Student: The target is ImmA/IrrE family metallo-endopeptidase, from Eubacteriales, and the binder is a nanobody; both chains are numbered sequentially from their first residue.
Target sequence: MRIPEKVKVLYKEYRISEQVNLHDEKGELFGQIHYLPQEIVLNADAAEEQKKATLVHEIVHALDEMYNIGLKEKQVEKLGTALYMLQKDNPGLFSE
Starting nanobody: DVQLVESGGGLVNPGGSLRLSCAASGRVFFLATMGWFRQAPGKEREFVVAIAGNRPRGDAVSLEGRFTISRDNAKNTVYLQINSLRPEDTAVYYCASSLFGARRLRVGEDDFDYWGQGTLVTVSS

The predicted pose of the binder on its target:
């Protein structure tokens, strides 16, 4: 999997960027999604495979938002990890 | 099927050093947040230190930098180096893991889903 510059989730487009020293008031983050500006930010200091898995995590949040699923954060953690491993084990699954 | 197996505990003199190991299973170890907790007799289990990816977190202030976490992804193993041991460090030390990618580098017990059996460290008085 490559980290694209943007991802389209239904009819919304999220810009993907990397930021060194990614933090909020509660501490360091691997990633963040901002729904209104449609941004996904990844921690540039993380290992490349960690950034890819974190991107899938934030995409699951975007899907949850768009489809009003009602996922808890622990469910997003588990589903995001599972989907990352699924695409890693099946590189052609979502493409021709 | 996550398994965490601690080793390296034992009896040690004050001022000494000890290295604990935690062998982990699973293909997602590289995403894991690995942590060390300890429980002294009659006390609640407390956080010692954690590492998420290659980024350690959480020891420095309360334990004066005496506890250092590291990991070896090739061996699926995390280590706890304990230096300048004191009698109050006597406790059962637990390895803990969250194998699922998290947005935040967290250190609470609720952030860890899997726990080892513990290894006893006794610092003689």

Tutor: Every structure and every outcome here is computed, not measured: the complexes are modelled, and binding is predicted by scoring those models.

Student: Trial 1 is G101V, in CDR3 of the starting nanobody. It swaps a residue with no side chain for a small, branched, nonpolar one. How does it fare?

Tutor: It is expected to be a much stronger binder than the start, so G101V is carried forward. Gly101 offers the target only a backbone hydrogen bond to Thr81, on a helix. Val101 keeps that bond, adds a backbone hydrogen bond to the target's His57, and rests its side chain against the target's Ala53. The likely reason is that a nonpolar side chain now covers a nonpolar patch that glycine left bare. The gain comes even though the binder's Asp113 loses its salt bridge with the target's Lys74.

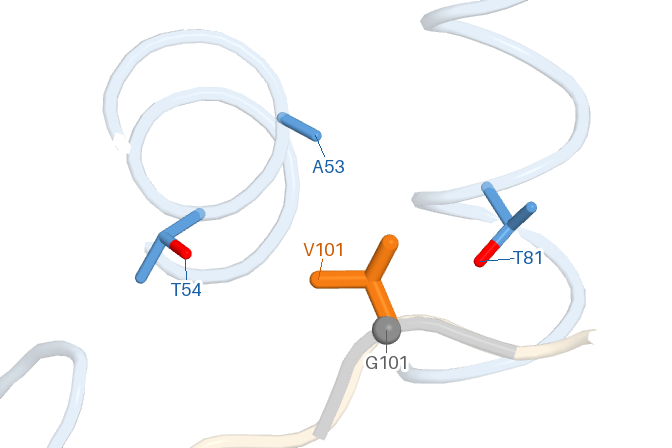
Close-up of G101V, with the old side chain in gray, the new one in orange and the target's Ala53, Thr54 and Thr81 in blue. Here and below, any dashes link polar atoms that lie close in one sampled model; the text goes by what most predictions agree on, which may be fewer bonds.

Student: Trial 2 puts N54D on that running best. Position 54 is in CDR2, and the mutation trades a neutral amide for a negatively charged acid of similar size. What is the result?

Tutor: It ranks worse, so Asn54 stays. The asparagine side chain hydrogen-bonds to the backbone of the target's Asp45 and Ala47, in a loop, and lies against Ala46 and Ala47. Asp54 keeps only a faint touch on Ala47. Losing the amide's hydrogen bonds probably accounts for much of the drop, though some neighboring contacts, including those of the binder's Arg55 with Ala46, go too.

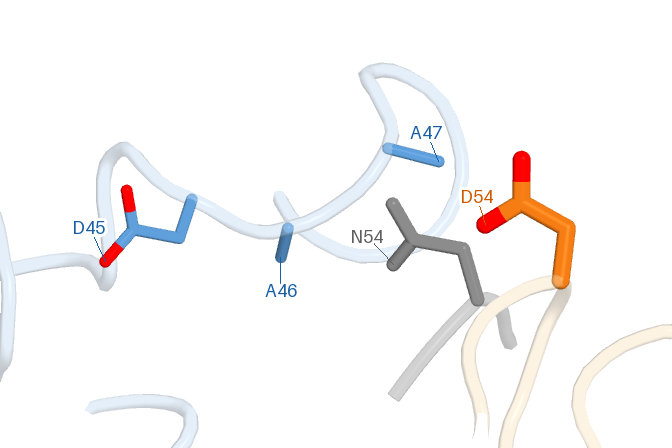
Close-up of N54D, with the target's Asp45, Ala46 and Ala47.

Student: Trial 3 is R103K, in CDR3. The positive charge stays, but the head group changes. Does the calculation care?

Tutor: Here it does: R103K is predicted to bind worse than the running best, and it is set aside. Arg103 forms a salt bridge with the target's Glu58, hydrogen-bonds to His61 and packs against both, all on one helix. Lys103 keeps only the backbone pairing with the target's Phe30. Lysine can make fewer hydrogen bonds than arginine, which may be why it holds this spot less well.

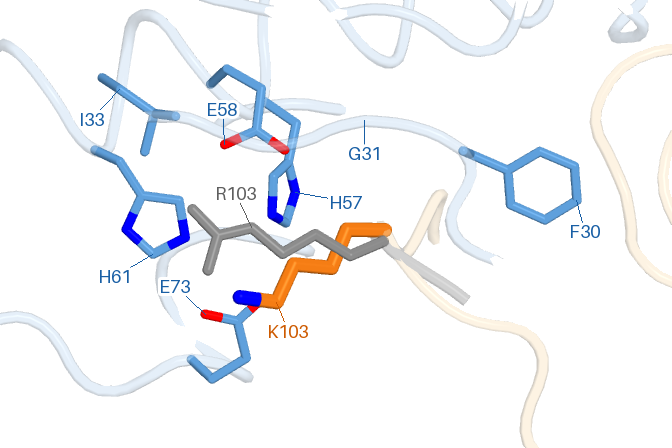
Close-up of R103K, with the target's Phe30, Gly31, Ile33, His57, Glu58, His61 and Glu73.

Student: Trial 4 is P56T, in CDR2. A rigid ring gives way to a small polar side chain. Does that matter?

Tutor: The predicted effect is positive, so P56T joins G101V in the running best. The contacts don't really explain it, because neither Pro56 nor Thr56 has a steady contact with the target. The one recorded change is elsewhere: the binder's Arg106 no longer sits close to the target's Lys74, another positive charge. That could help a little, but the link to position 56 is unclear.

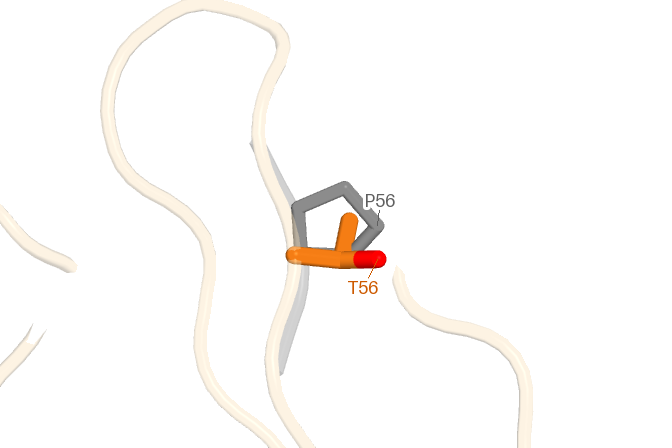
Close-up of P56T, where no target residue is close enough to be drawn.

Student: Trial 5 is R55S, also in CDR2. A long, charged side chain becomes a short, neutral one. What does the model say?

Tutor: R55S is disfavored by the calculation, and Arg55 remains. The arginine makes a salt bridge with the target's Glu28 and packs on Phe30, Asp45 and Ala46, so it spans two target loops. Ser55 reaches only Phe30. The simplest reading is that serine has neither the charge nor the length to replace those contacts. The neighboring Asn54 also loses part of its hold on the loop, including its hydrogen bond to the backbone of Ala47.

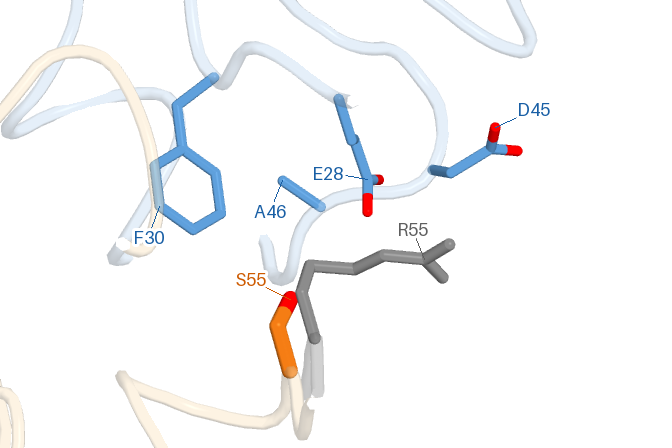
Close-up of R55S, with the target's Glu28, Phe30, Asp45 and Ala46.

Student: Trial 6 is F30L, in CDR1. It's still nonpolar, but the aromatic ring is gone. Better or worse?

Tutor: Neither: it ranks about level with the running best, and the binder keeps Phe30. That phenylalanine packs on the target's Glu49 and Tyr84, from two helices, while Leu30 has no steady target contact. Nearby residues shift, however. The binder's Phe29 now meets Met85 and its Leu31 meets Gln50, while Val101 loses its backbone hydrogen bond to His57. These gains and losses may roughly cancel.

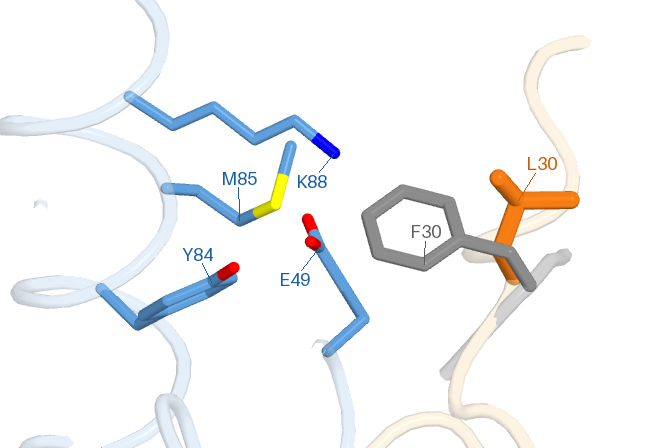
Close-up of F30L, with the target's Glu49, Tyr84, Met85 and Lys88.

Student: Trial 7 is L105S, in CDR3. It replaces a nonpolar side chain with a small polar one. How large is the effect, if there is one?

Tutor: Large, and negative: L105S is expected to be a much weaker binder, so Leu105 stays. That is more than the contacts would suggest. Leu105 only grazes the target's Phe30, and Ser105 still brushes Phe30 and Glu28. The binder's Asp113 even regains its salt bridge with Lys74. The loss of nonpolar surface beside an aromatic residue is a plausible cause, but it's an inference.

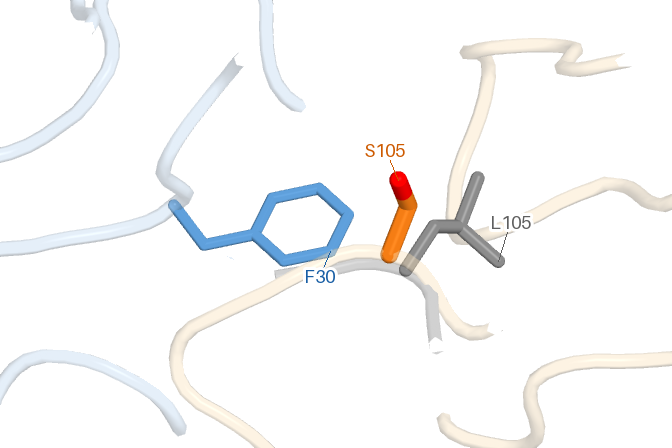
Close-up of L105S, with the target's Phe30.

Student: Trial 8 returns to CDR2 with N54S. Serine is polar and uncharged, like asparagine, but shorter. Can it stand in?

Tutor: Not according to the prediction, which ranks it far worse than the running best. The mutation is dropped. Asn54's side chain bonds to the backbone of Asp45 and Ala47 and packs on Ala46 and Ala47; Ser54 keeps no steady contact with the target at all. Serine is probably too short to reach. Taken with N54D, this suggests that being polar is not enough here, and neither is being the right size: the amide itself seems to matter.

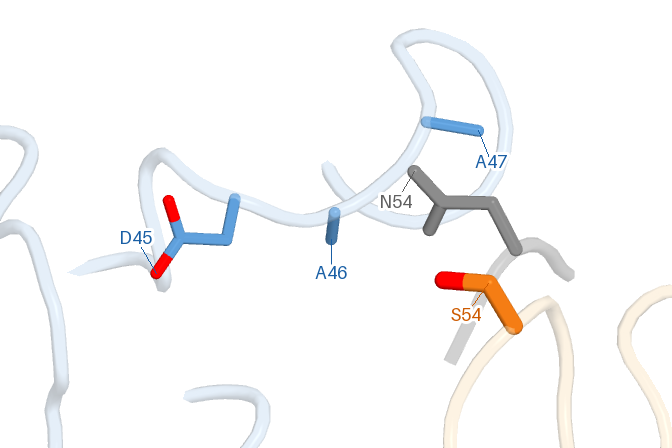
Close-up of N54S, with the target's Asp45, Ala46 and Ala47.

Student: Trial 9 is L105G, which removes the side chain at 105 altogether. What does the calculation make of that?

Tutor: It predicts much worse binding, so Leu105 is kept again. Gly105 still lightly touches the target's Phe30, and Asp113 again gains its salt bridge with Lys74, though Arg106 also ends up near that same lysine, like charge facing like. Serine and glycine share one feature, the lack of a sizeable nonpolar side chain, and that is the likeliest common cause. The listed contacts alone don't account for so large a drop.

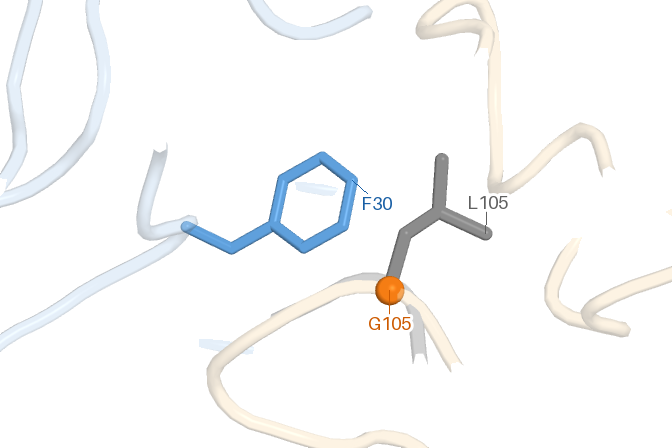
Close-up of L105G, with the target's Phe30.

Student: Trial 10 is R103K once more, this time on a running best that also carries P56T. Does the answer hold?

Tutor: Not quite: this time the calculation sees essentially no difference, and Arg103 stays. The contact changes at 103 are the same as before, with the salt bridge to Glu58 and the hydrogen bond to His61 lost and the backbone pairing with the target's Phe30 kept. In the earlier trial, though, the binder's Phe30 also lost its packing on Met85, which isn't seen here. The two results together make the penalty for lysine doubtful.

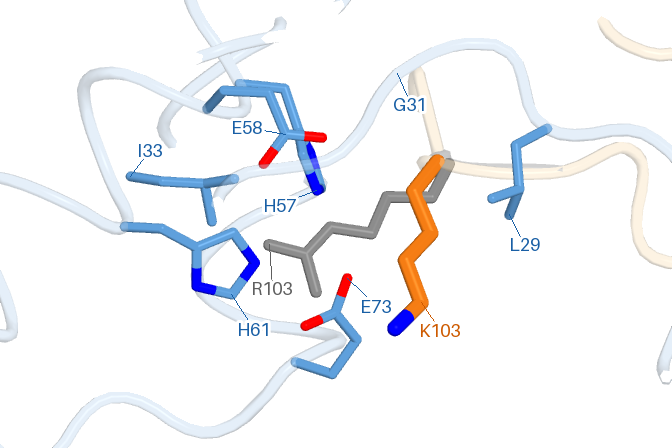
Close-up of R103K on the later running best, with the target's Leu29, Gly31, Ile33, His57, Glu58, His61 and Glu73.

Student: Trial 11 is F30K, in CDR1. A ring is exchanged for a flexible, positively charged chain. What happens?

Tutor: The predicted binding is about the same, and Phe30 is retained. Packing on the target's Glu49 and Tyr84 disappears, and Lys30 lies close to Lys88, a like charge that should be mildly unfavorable. Yet the ranking hardly moves. As with F30L, the ring's contacts seem to contribute little to the predicted strength.

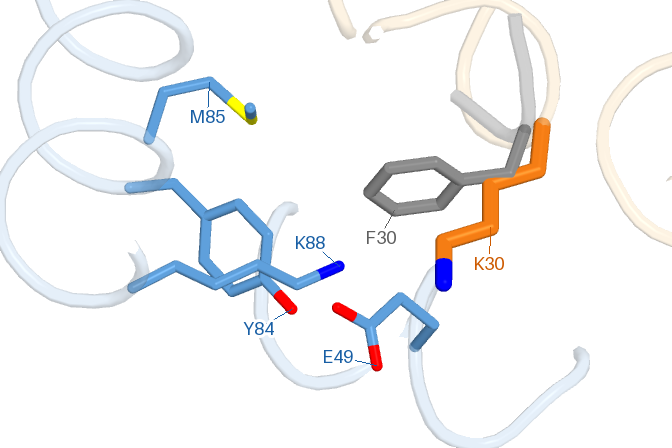
Close-up of F30K, with the target's Glu49, Tyr84, Met85 and Lys88.

Student: Trial 12 is V28L, also in CDR1. Both side chains are nonpolar, and leucine is one carbon larger. Is that enough to register?

Tutor: Yes, V28L is favored by the calculation and joins G101V and P56T in the running best. Val28 packs on the target's Met85, while Leu28 covers both Met85 and Thr81 on the same helix. The extra nonpolar surface probably helps, and it outweighs the loss of contact between the binder's Leu31 and Glu49.

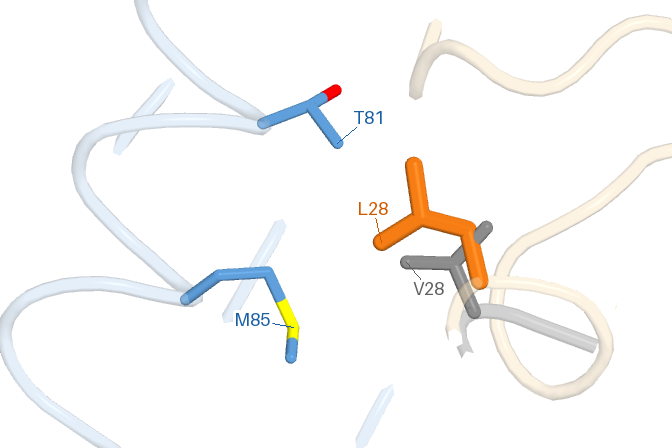
Close-up of V28L, with the target's Thr81 and Met85.

Student: Trial 13 is F30R, tested on the new running best. Does arginine do anything at position 30 that lysine didn't?

Tutor: In ranking, no: it comes out level, and Phe30 stays. In contacts, yes. Phe30 packs on Glu49, Tyr84, Met85 and Lys88, whereas Arg30 forms a salt bridge with Glu49 but sits close to the positive charge of Lys88. The attraction and the repulsion may offset each other, along with the lost packing.

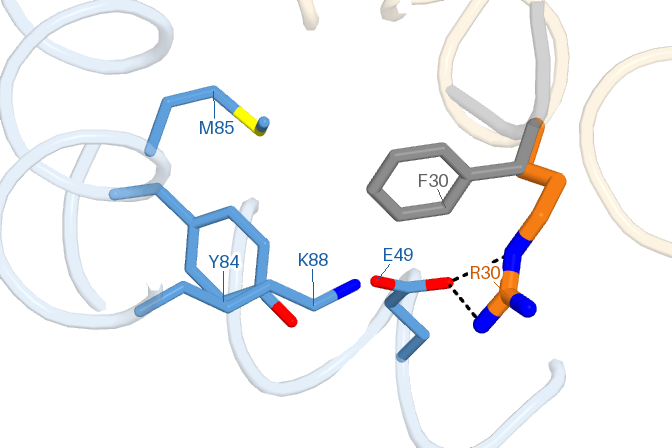
Close-up of F30R, with the target's Glu49, Tyr84, Met85 and Lys88.

Student: Trial 14 is F100Y, in CDR3. It keeps the ring and adds a hydroxyl. Any effect?

Tutor: None worth counting; the two rank alike, and Phe100 is kept. Both side chains pack on the target's Glu77, Lys78 and Thr81, along one helix. The shared aromatic ring presumably does the work, and the hydroxyl finds no new partner.

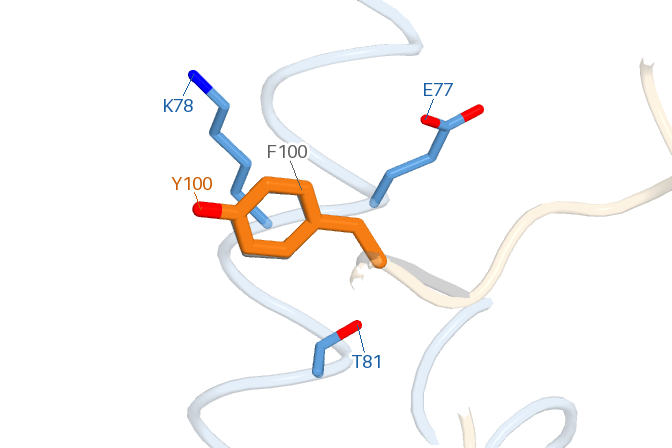
Close-up of F100Y, with the target's Glu77, Lys78 and Thr81.

Student: Trial 15 is R103Y. This time the positive charge goes entirely, and an aromatic ring comes in. How does that rank?

Tutor: About equal to the running best, so Arg103 remains. The salt bridge with Glu58 and the hydrogen bond to His61 are lost. In exchange, Tyr103 packs on the target's Leu29 and Glu73, and its backbone pairs with Gly31 as well as Phe30. One set of contacts may simply replace the other.

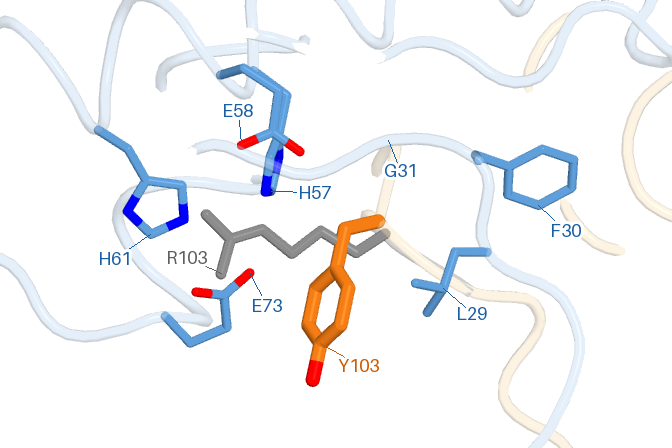
Close-up of R103Y, with the target's Leu29, Phe30, Gly31, His57, Glu58, His61 and Glu73.

Student: Trial 16 is L105I, in CDR3. The side chain has the same atoms, but it branches nearer the backbone. Does the shape matter?

Tutor: It is predicted to bind better, and L105I is carried forward. Leu105 only skims the target's Phe30, while Ile105 packs properly against it, and the binder's Arg55 also gains packing on Glu28. Fuller nonpolar contact with that aromatic ring is the probable reason.

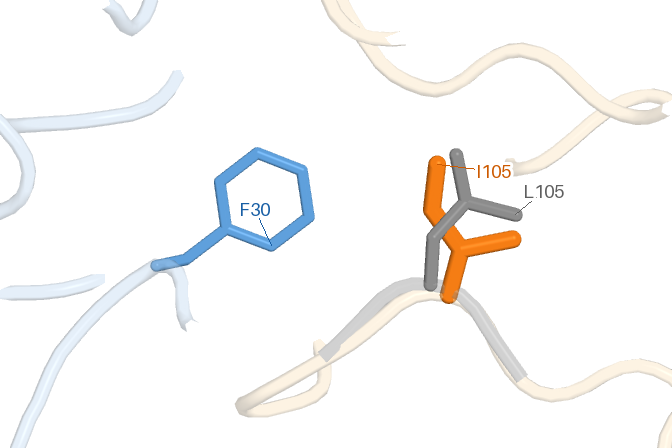
Close-up of L105I, with the target's Phe30.

Student: So which design stands as the overall best?

Tutor: The one carrying G101V, P56T, V28L and L105I, which is predicted to bind far better than the start.
Final nanobody: DVQLVESGGGLVNPGGSLRLSCAASGRLFFLATMGWFRQAPGKEREFVVAIAGNRTRGDAVSLEGRFTISRDNAKNTVYLQINSLRPEDTAVYYCASSLFVARRIRVGEDDFDYWGQGTLVTVSS

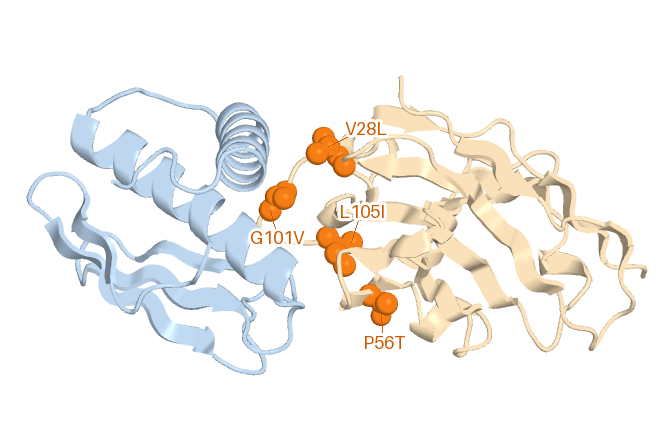
The whole final complex, with the target in pale blue, the binder in pale orange and the side chains that differ from the start as orange spheres.

Student: What, then, does this target want from a binder?

Tutor: The predictions favor nonpolar side chains at three places: valine at 101 against Ala53, leucine at 28 against Met85, and isoleucine at 105 against Phe30. Position 105 is the most sensitive of these, since serine and glycine both rank far worse there. In CDR2 they favor Asn54, whose amide holds the backbone of the Asp45 to Ala47 loop, and Arg55, which is long and positive enough to pair with Glu28. Shortening either one, or giving 54 a negative charge, is best avoided.

Other positions are more forgiving. Position 30 accepts phenylalanine, leucine, lysine or arginine with little predicted change, and 100 takes either aromatic tested. At 103, tyrosine matches arginine, while lysine ranks worse once and level once. Threonine at 56 is favored for reasons the contacts don't show. Arg27, Arg104 and Arg106 form salt bridges with Asp89, Asp24 and Glu77 in the final model, but no trial changes them, so their importance remains open.